Designing a minibinder against plant Peroxin-7

The target is Peroxin-7 from green plants, a receptor that helps import proteins into peroxisomes. The site is a patch of loops and strands where aromatic side chains lie among methionines and acidic residues.

The target sequence, which may be only part of the protein: MTIQAHAYEVLTADWCKYNDCLVATGSVDKSIKVWDLRRPDKEVLVLYGHGYAVRKVVFSPHAETILASCSYDMTVRLWDIAAPEDSQLRVWDHHTEFAVGLDFSSLSEGMLASTGWDEMTYFWNQRENAR

The starting minibinder, 80 residues long: MSRRRRGKANRKALDVVNEEHGAYPTDESRIRALKETDDTAFLELIARSPVDNELYVFVLEVEDDGDEFEARPLEKRKAN

Predicted starting complex, target first:
């Protein structure tokens, strides 16, 4: 099976941890798309908000409809795909250069880690407003 | 210049290059300080032009004027 997910370079993909038919993709085109592999001819959802390339996307292991992303716009963002008209939940701008690595903790609910070209690694809970 | 303020300077430089040239960062891009003082950074930014799909080096002077950062482009040349 193949999907032409974006018309531009696709940099990242990740499976939903609760539904192995759902995949998110992130691209140089600044968008995140969500795909249902049972109907792969059209994306289910497109997430806009990043100002530059989406470098990594990752689904939460603890909340079925939650994913996070990082970008060359130097931000990390949190999204709820169950709310397509108001999907962007959080923006964190703690990196001072490109944000390139990202993951949720499997054991500590809501904990995120991010890495950037600023040589920093951050650890924080998605519920925090610290910035 | 503090780390937080340098982050704002970096973002301003990227936004100015994108706005004036349409150029955007890729995984081959870099932002590097060539020189900085408490209020000014000279930044080198590598970004891709949509016009010819080539990488360019942009040099900018980014200065904190007390209110927000101002970025002044100084140089544009092809990378390589």
């Amino acid at each position: 099976m193949t999907i032409q997910a974006h018309a531009y370079e696709v940099l990242t993909a990740d499976w939903c941890k609760y539904n192995d038919c759902l995949v998110a993709t992130g691209s140089v085109d600044k968008s995140i798309k969500v795909w249902d592999l049972r109907r792969p001819d059209k994306e289910v959802l497109v997430l806009y908000g990043h100002g530059y390339a989406v470098r990594k996307v990752v689904f939460s292991p603890h909340a079925e409809t939650i994913l996070a992303s990082c970008s060359y716009d130097m931000t990390v963002r949190l999204w709820d795909i169950a709310a397509p008209e108001d999907s962007q939940l959080r923006v964190w701008d703690h990196h001072t250069e490109f944000a390139v690595g990202l993951d949720f903790s499997s054991l500590s609910e809501g904990m995120l880690a991010s890495t950037g070209w600023d040589e920093m690694t951050y650890f924080w809970n998605q519920r925090e407003n610290a910035r | 210049m503090s780390r937080r303020r340098r982050g704002k300077a970096n973002r301003k430089a990227l936004d100015v290059v994108n706005e004036e040239h349409g150029a955007y960062p890729t995984d081959e891009s870099r932002i590097r300080a060539l020189k900085e003082t408490d209020d000014t950074a000279f930044l080198e930014l590598i970004a891709r032009s949509p016009v010819d799909n080539e990488l360019y080096v942009f040099v900018l002077e980014v200065e904190d004027d007390g209110d927000e950062f101002e970025a002044r482009p100084l140089e544009k040349r092809k990378a390589n």

Nothing here rests on binding measurements; every structure and every effect is a prediction.

At the start, the binder's first helix lies against target Tyr52, Met74 and Thr96, while the following loop and strand meet target Tyr72, Phe98 and Trp117. All substitutions are in the binder. Each variant is made from, and compared with, the working design, meaning the best one so far.

What happens to binding if we go with D27P+N53D? It is predicted to improve. In the binder's loop, Asp27 makes a backbone hydrogen bond with target Tyr72, whereas Pro27 rests against target Leu11. Binder Arg48 also gains a salt bridge to target Glu9. Proline may stiffen the loop while giving the leucine a nonpolar neighbor. Position 53, in the third strand, has no lasting target contact either way, but this pair alone cannot divide the credit. Both substitutions enter the working design.

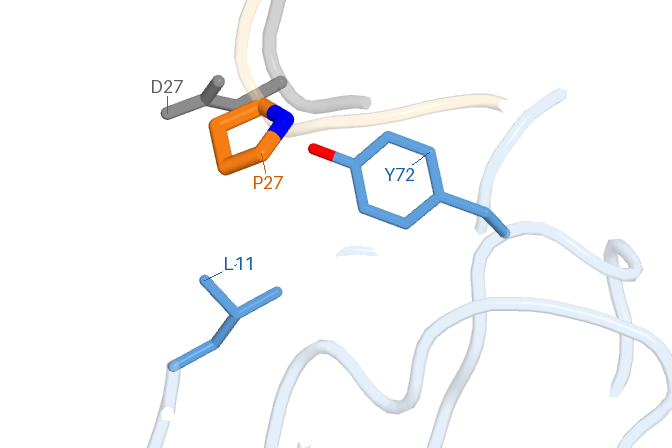
D27P beside target Leu11 and Tyr72, with the old side chain gray, the new one orange and target residues blue. Dashes in these pictures mark polar contacts in a single prediction; a bond that most other predictions lack is treated as absent in the text.

Does binding survive L14W intact? No, it weakens in the model. Leu14 of the binder's helix leans on target Tyr52. Tryptophan keeps that contact, adds a backbone hydrogen bond there and reaches target Phe98, while binder Asn10 gains a hydrogen bond to target Glu97. However, binder Ile31 leaves Phe98, and binder Arg3 loses its hydrogen bond to target Tyr122. The large ring may make its contacts at the expense of others.

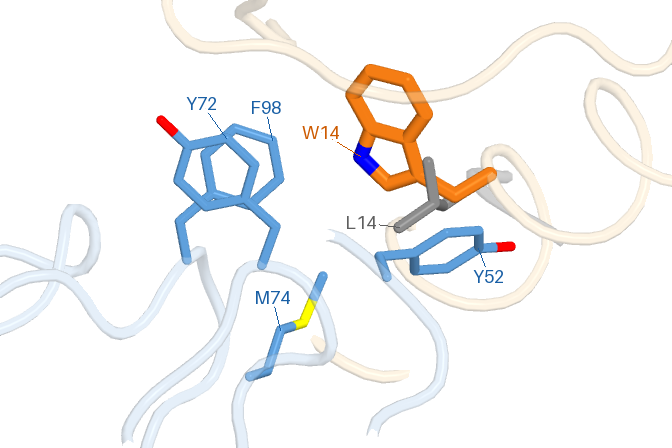
L14W with target Tyr52, Tyr72, Met74 and Phe98.

Is the effect of P27D on affinity positive, negative, or null? Negative, by prediction. Restoring aspartate trades the contact with target Leu11 for the old backbone bond with Tyr72. Binder Leu14 gains a backbone hydrogen bond with target Tyr52, but binder Tyr24, Arg30 and Ile31 let go of target Val28, Trp117 and Phe98, respectively. Since Asp53 stays, this isolates a benefit of proline, which plausibly holds the surrounding stretch in shape.

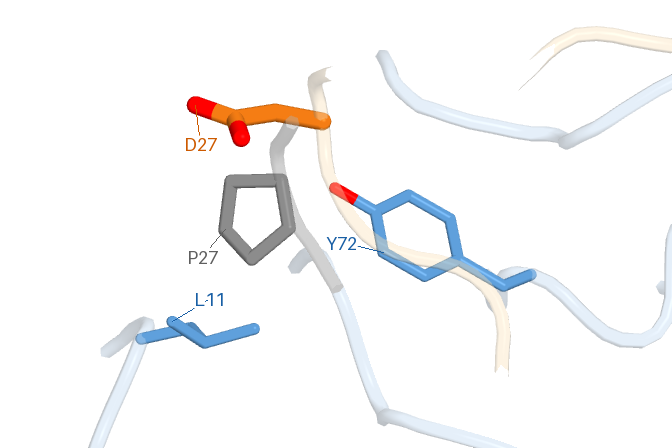
P27D with target Leu11 and Tyr72.

What becomes of binding with G7L+P27L? Predicted binding gets much weaker. In the working design, helix residue Gly7 grazes target Thr96 and Pro27 meets target Leu11. The variant cannot be placed reliably, so its contacts are unknown. Crowding at position 7 or a looser loop could be responsible.

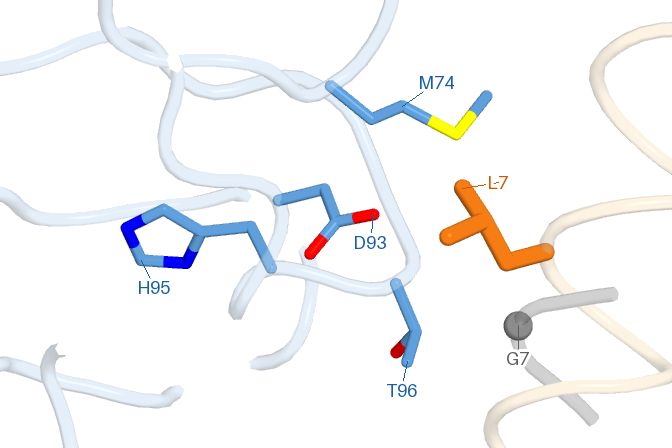
G7L with target Met74, Asp93, His95 and Thr96.

Does binding come through D65L intact? Yes, and it is predicted to improve. Neither aspartate nor leucine at this binder loop position keeps in touch with the target, so the contacts do not explain the gain. Leu65 joins the working design.

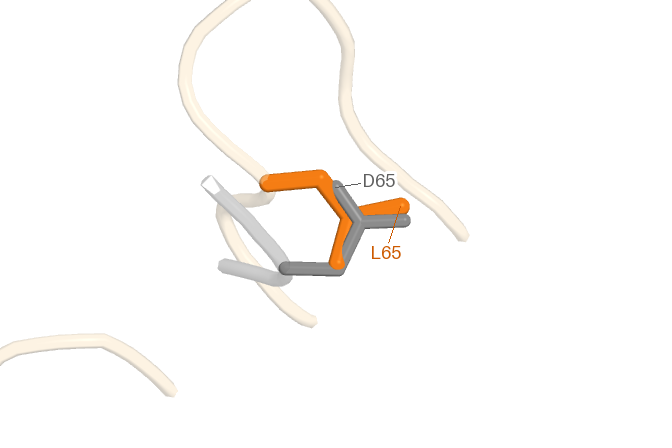
D65L, with no target residue near enough to draw.

What happens to binding with V59E+R72E+K78R? It falls sharply in the prediction. Binder Val59 lies in the third strand, and Arg72 and Lys78 in the fourth. None holds on to the target, yet the variant has no dependable binding arrangement. Any effect is presumably indirect.

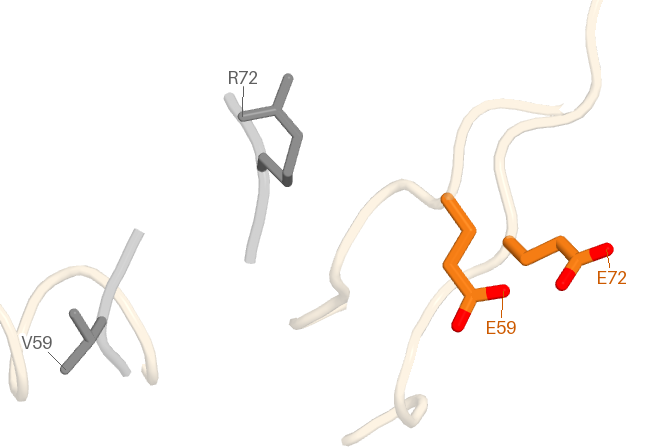
V59E and R72E, laid onto the earlier design's pose, with no target residue close enough to show.

Does R3S+R4Q raise affinity, lower it, or leave it alone? It lowers computed affinity. Near the start of the binder's helix, Arg3 lies across target Thr96 and Met120, while the short serine only brushes Thr96. Gln4 removes a positive charge from near target Arg131, which ought to ease repulsion. Lost packing at position 3 is therefore the likelier cause, though it is not isolated.

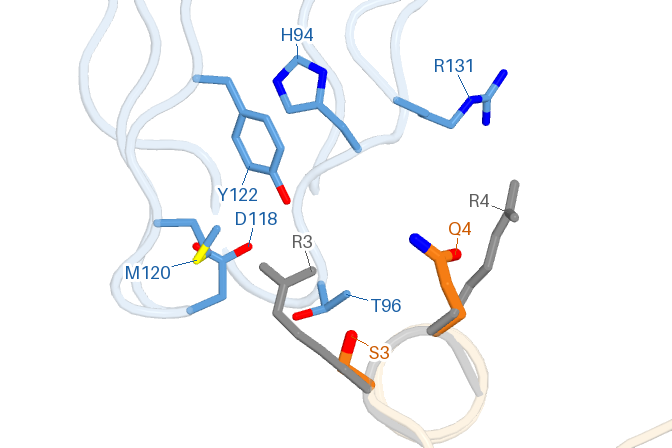
R3S+R4Q with target Thr96, Asp118, Met120, Tyr122 and Arg131.

Does binding survive G7E+N18K intact? No, it is predicted to weaken greatly. In the binder's helix, Gly7 skims target Met74 and Thr96, and Asn18 sits against target Tyr52. With both replaced, no convincing complex emerges. A long, charged side chain may fit poorly at either spot.

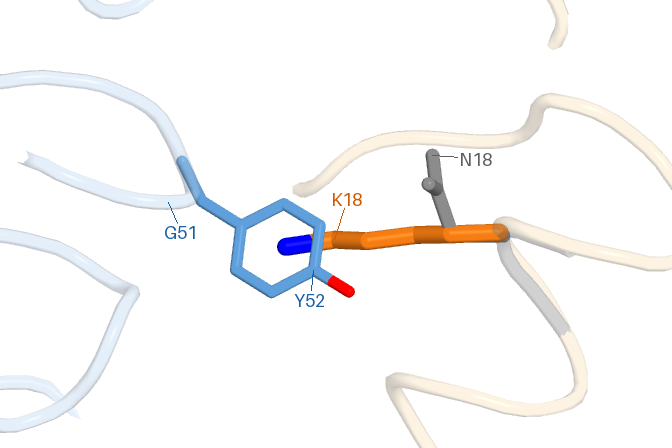
N18K, laid onto the earlier design's pose, with target Gly51 and Tyr52.

Is the effect of R72E alone positive, negative, or null? Strongly negative in the model, which no longer places the binder with confidence. Binder Arg72 has no stable target contact to lose, so the interface offers no explanation. This charge reversal could by itself account for the result of V59E+R72E+K78R.

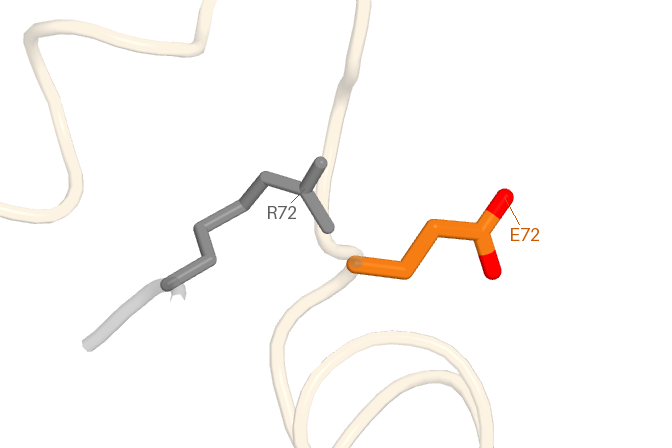
R72E, laid onto the earlier design's pose, with no target residue in drawing range.

What happens if we go with L14N+P25F? Expected binding drops steeply. Binder Leu14 touches target Tyr52, and loop residue Pro25 nestles among target Tyr52, Tyr72 and Phe98. The variant's position is uncertain. A polar residue at 14 and a bulky ring at 25 could each spoil the fit to this aromatic cluster.

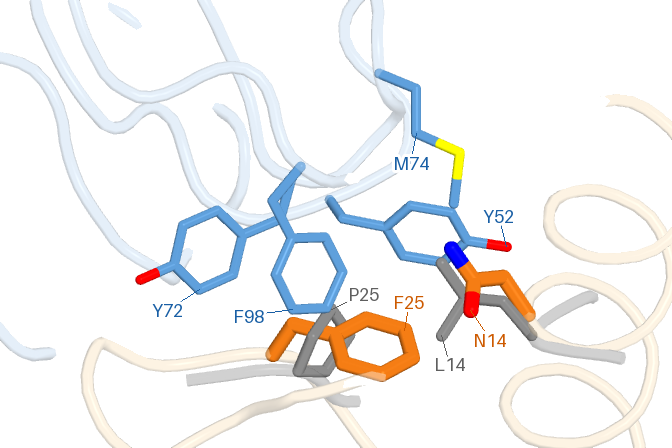
L14N+P25F with target Tyr52, Tyr72, Met74 and Phe98.

Does binding withstand R11S+L14Y+P25G? No, it is predicted to be far weaker, with no trustworthy placement. Helix residue Arg11 lies along target Met74 and hydrogen bonds to the backbone of target Asp93 and His95. Serine probably cannot reach that far, but the aromatic contacts of binder Leu14 and Pro25 are also at stake, so no single substitution can be blamed.

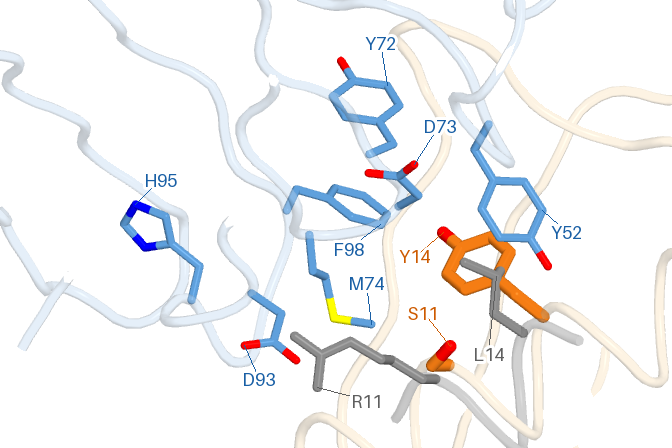
R11S and L14Y with target Tyr52, Met74, Asp93, His95 and Phe98.

Is the effect of R11Q on affinity positive, negative, or null? Negative, and by a large predicted margin. Glutamine still touches target Met74 but loses the hydrogen bonds to the backbone of Asp93 and His95. This suggests that packing is not enough here, and that arginine's long reach and guanidinium group, well suited to backbone carbonyls, anchor the helix.

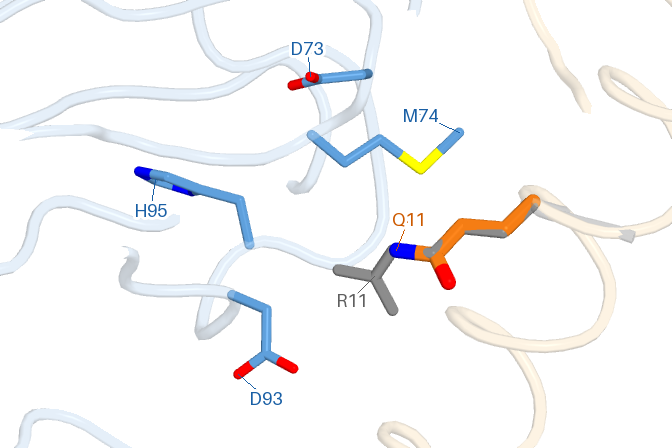
R11Q with target Asp73, Met74, Asp93 and His95.

What does Y24L do to binding? Modelled binding gets much weaker. Tyr24 in the binder's loop rests on target Val28, and with leucine the binder finds no clear seat. Being nonpolar is apparently insufficient; the tyrosine's ring or hydroxyl may support the contact or the loop's shape.

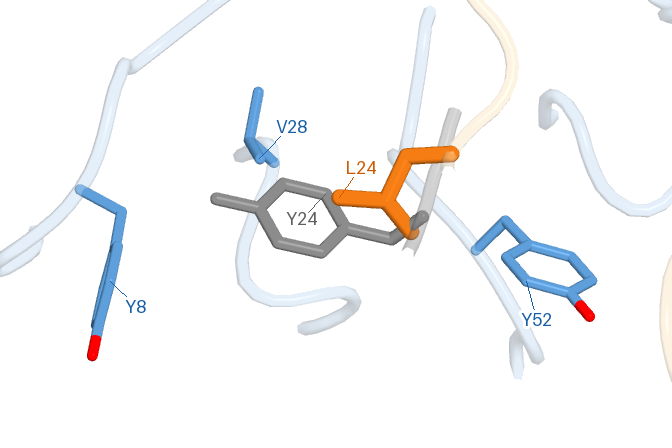
Y24L with target Tyr8, Val28 and Tyr52.

Does binding survive R3E+R11F intact? No, the prediction is far worse, and too uncertain to show new contacts. Phenylalanine cannot supply the side-chain hydrogen bonds that binder Arg11 gives the target backbone. Glutamate replaces the arginine lying on target Thr96 and Met120, and may be repelled by nearby target Asp118.

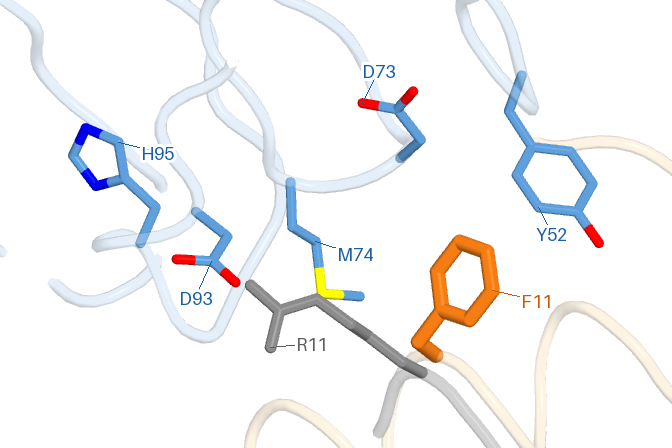
R11F with target Tyr52, Asp73, Met74, Asp93 and His95.

Is the effect of A33K+R48K+V59E positive, negative, or null? Roughly null for predicted affinity. In the binder's second strand, Lys48 keeps the salt bridge to target Glu9, suggesting that either positive side chain serves. Strand positions 33 and 59 make no persistent target contact before or after, and binder Arg3 slips off target Met120. Glu59 is tolerated in this company, but the working design stays as it is.

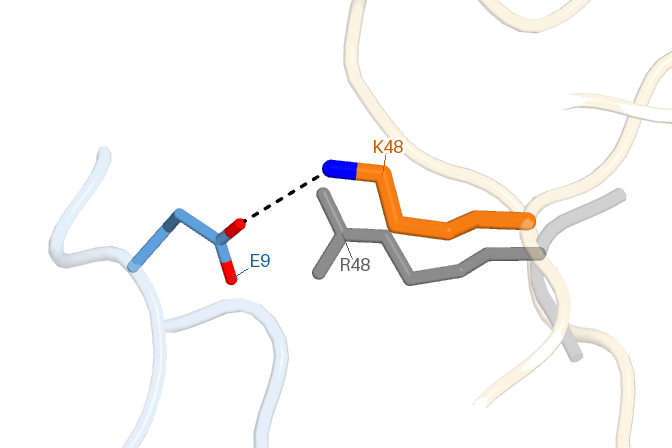
R48K with target Glu9.

What happens to binding with R4F+N10G+P25V? It is computed to weaken greatly, leaving no well-defined complex. Binder Asn10 touches target Met74 and hydrogen bonds to the backbone of Thr96; glycine removes that side chain and may loosen the helix. Valine may also fit the target's aromatic cluster less well than Pro25. Any relief from removing binder Arg4 near target Arg131 does not compensate.

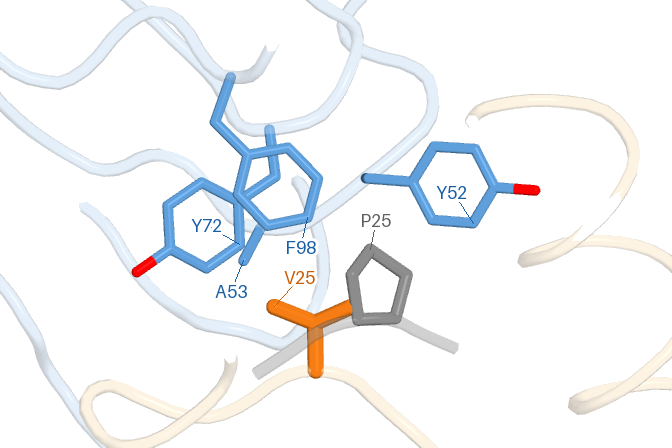
P25V with target Tyr52, Ala53, Tyr72 and Phe98.

Does binding come through R72E+P73I+K76V intact? Yes, and the model has it improving. None of these fourth-strand positions engages the target steadily, before or after, so contacts leave the gain unexplained. Isoleucine and valine favor strands and may create a setting that accommodates Glu72, which is so damaging alone. All three enter the working design.

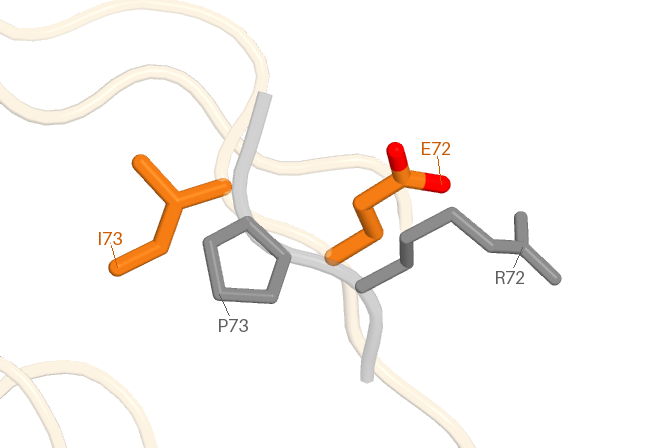
R72E and P73I, with no target residue near enough to draw.

Is the effect of P25Y on affinity positive, negative, or null? Negative, as predicted here. Tyrosine keeps the loop's contacts with target Tyr52 and Tyr72 but loses Phe98. Binder Thr26 picks up target Val28, while the salt bridge from binder Arg48 to target Glu9 disappears. The compact proline ring seems better shaped to meet all three aromatics.

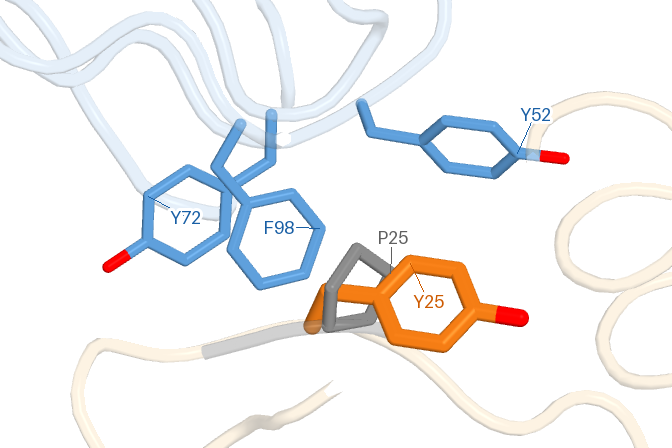
P25Y with target Tyr52, Tyr72 and Phe98.

The best design overall carries D27P+N53D+D65L+R72E+P73I+K76V. Its interface is modelled with confidence, and it is predicted to bind far better than the starting design.

Its sequence: MSRRRRGKANRKALDVVNEEHGAYPTPESRIRALKETDDTAFLELIARSPVDDELYVFVLEVEDLGDEFEAEILEVRKAN

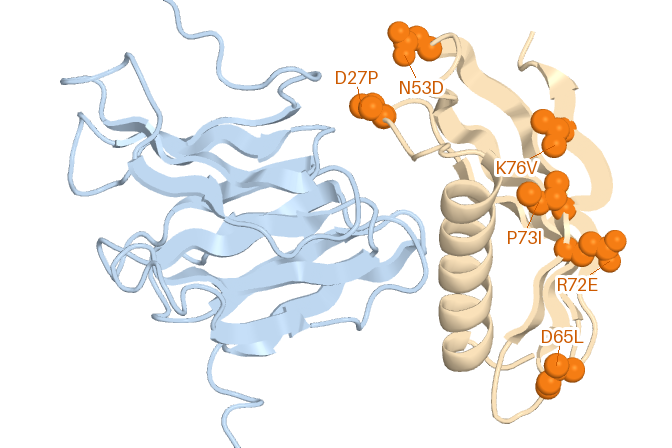
The whole final complex, with the target pale blue, the binder pale orange and side chains that differ from the start as orange spheres.

Against this target, the predictions favor a binder helix with arginine at 11 to bond with the backbone of target Asp93 and His95, and leucine rather than tryptophan at 14 against target Tyr52. In the binder's loop they favor tyrosine at 24 on target Val28, proline at 25 among target Tyr52, Tyr72 and Phe98, and proline at 27 on target Leu11. Either arginine or lysine at 48 can pair with target Glu9. Keeping binder Arg3, Gly7, Asn10 and Asn18 also looks prudent, though that evidence comes only from combined substitutions.

The predictions disfavor bulkier rings at the aromatic cluster, loss of the Arg11 hydrogen bonds, and replacement of either interface proline. Away from the interface they favor leucine at 65, and they accept glutamate at 72 alongside Ile73 and Val76 but not on its own.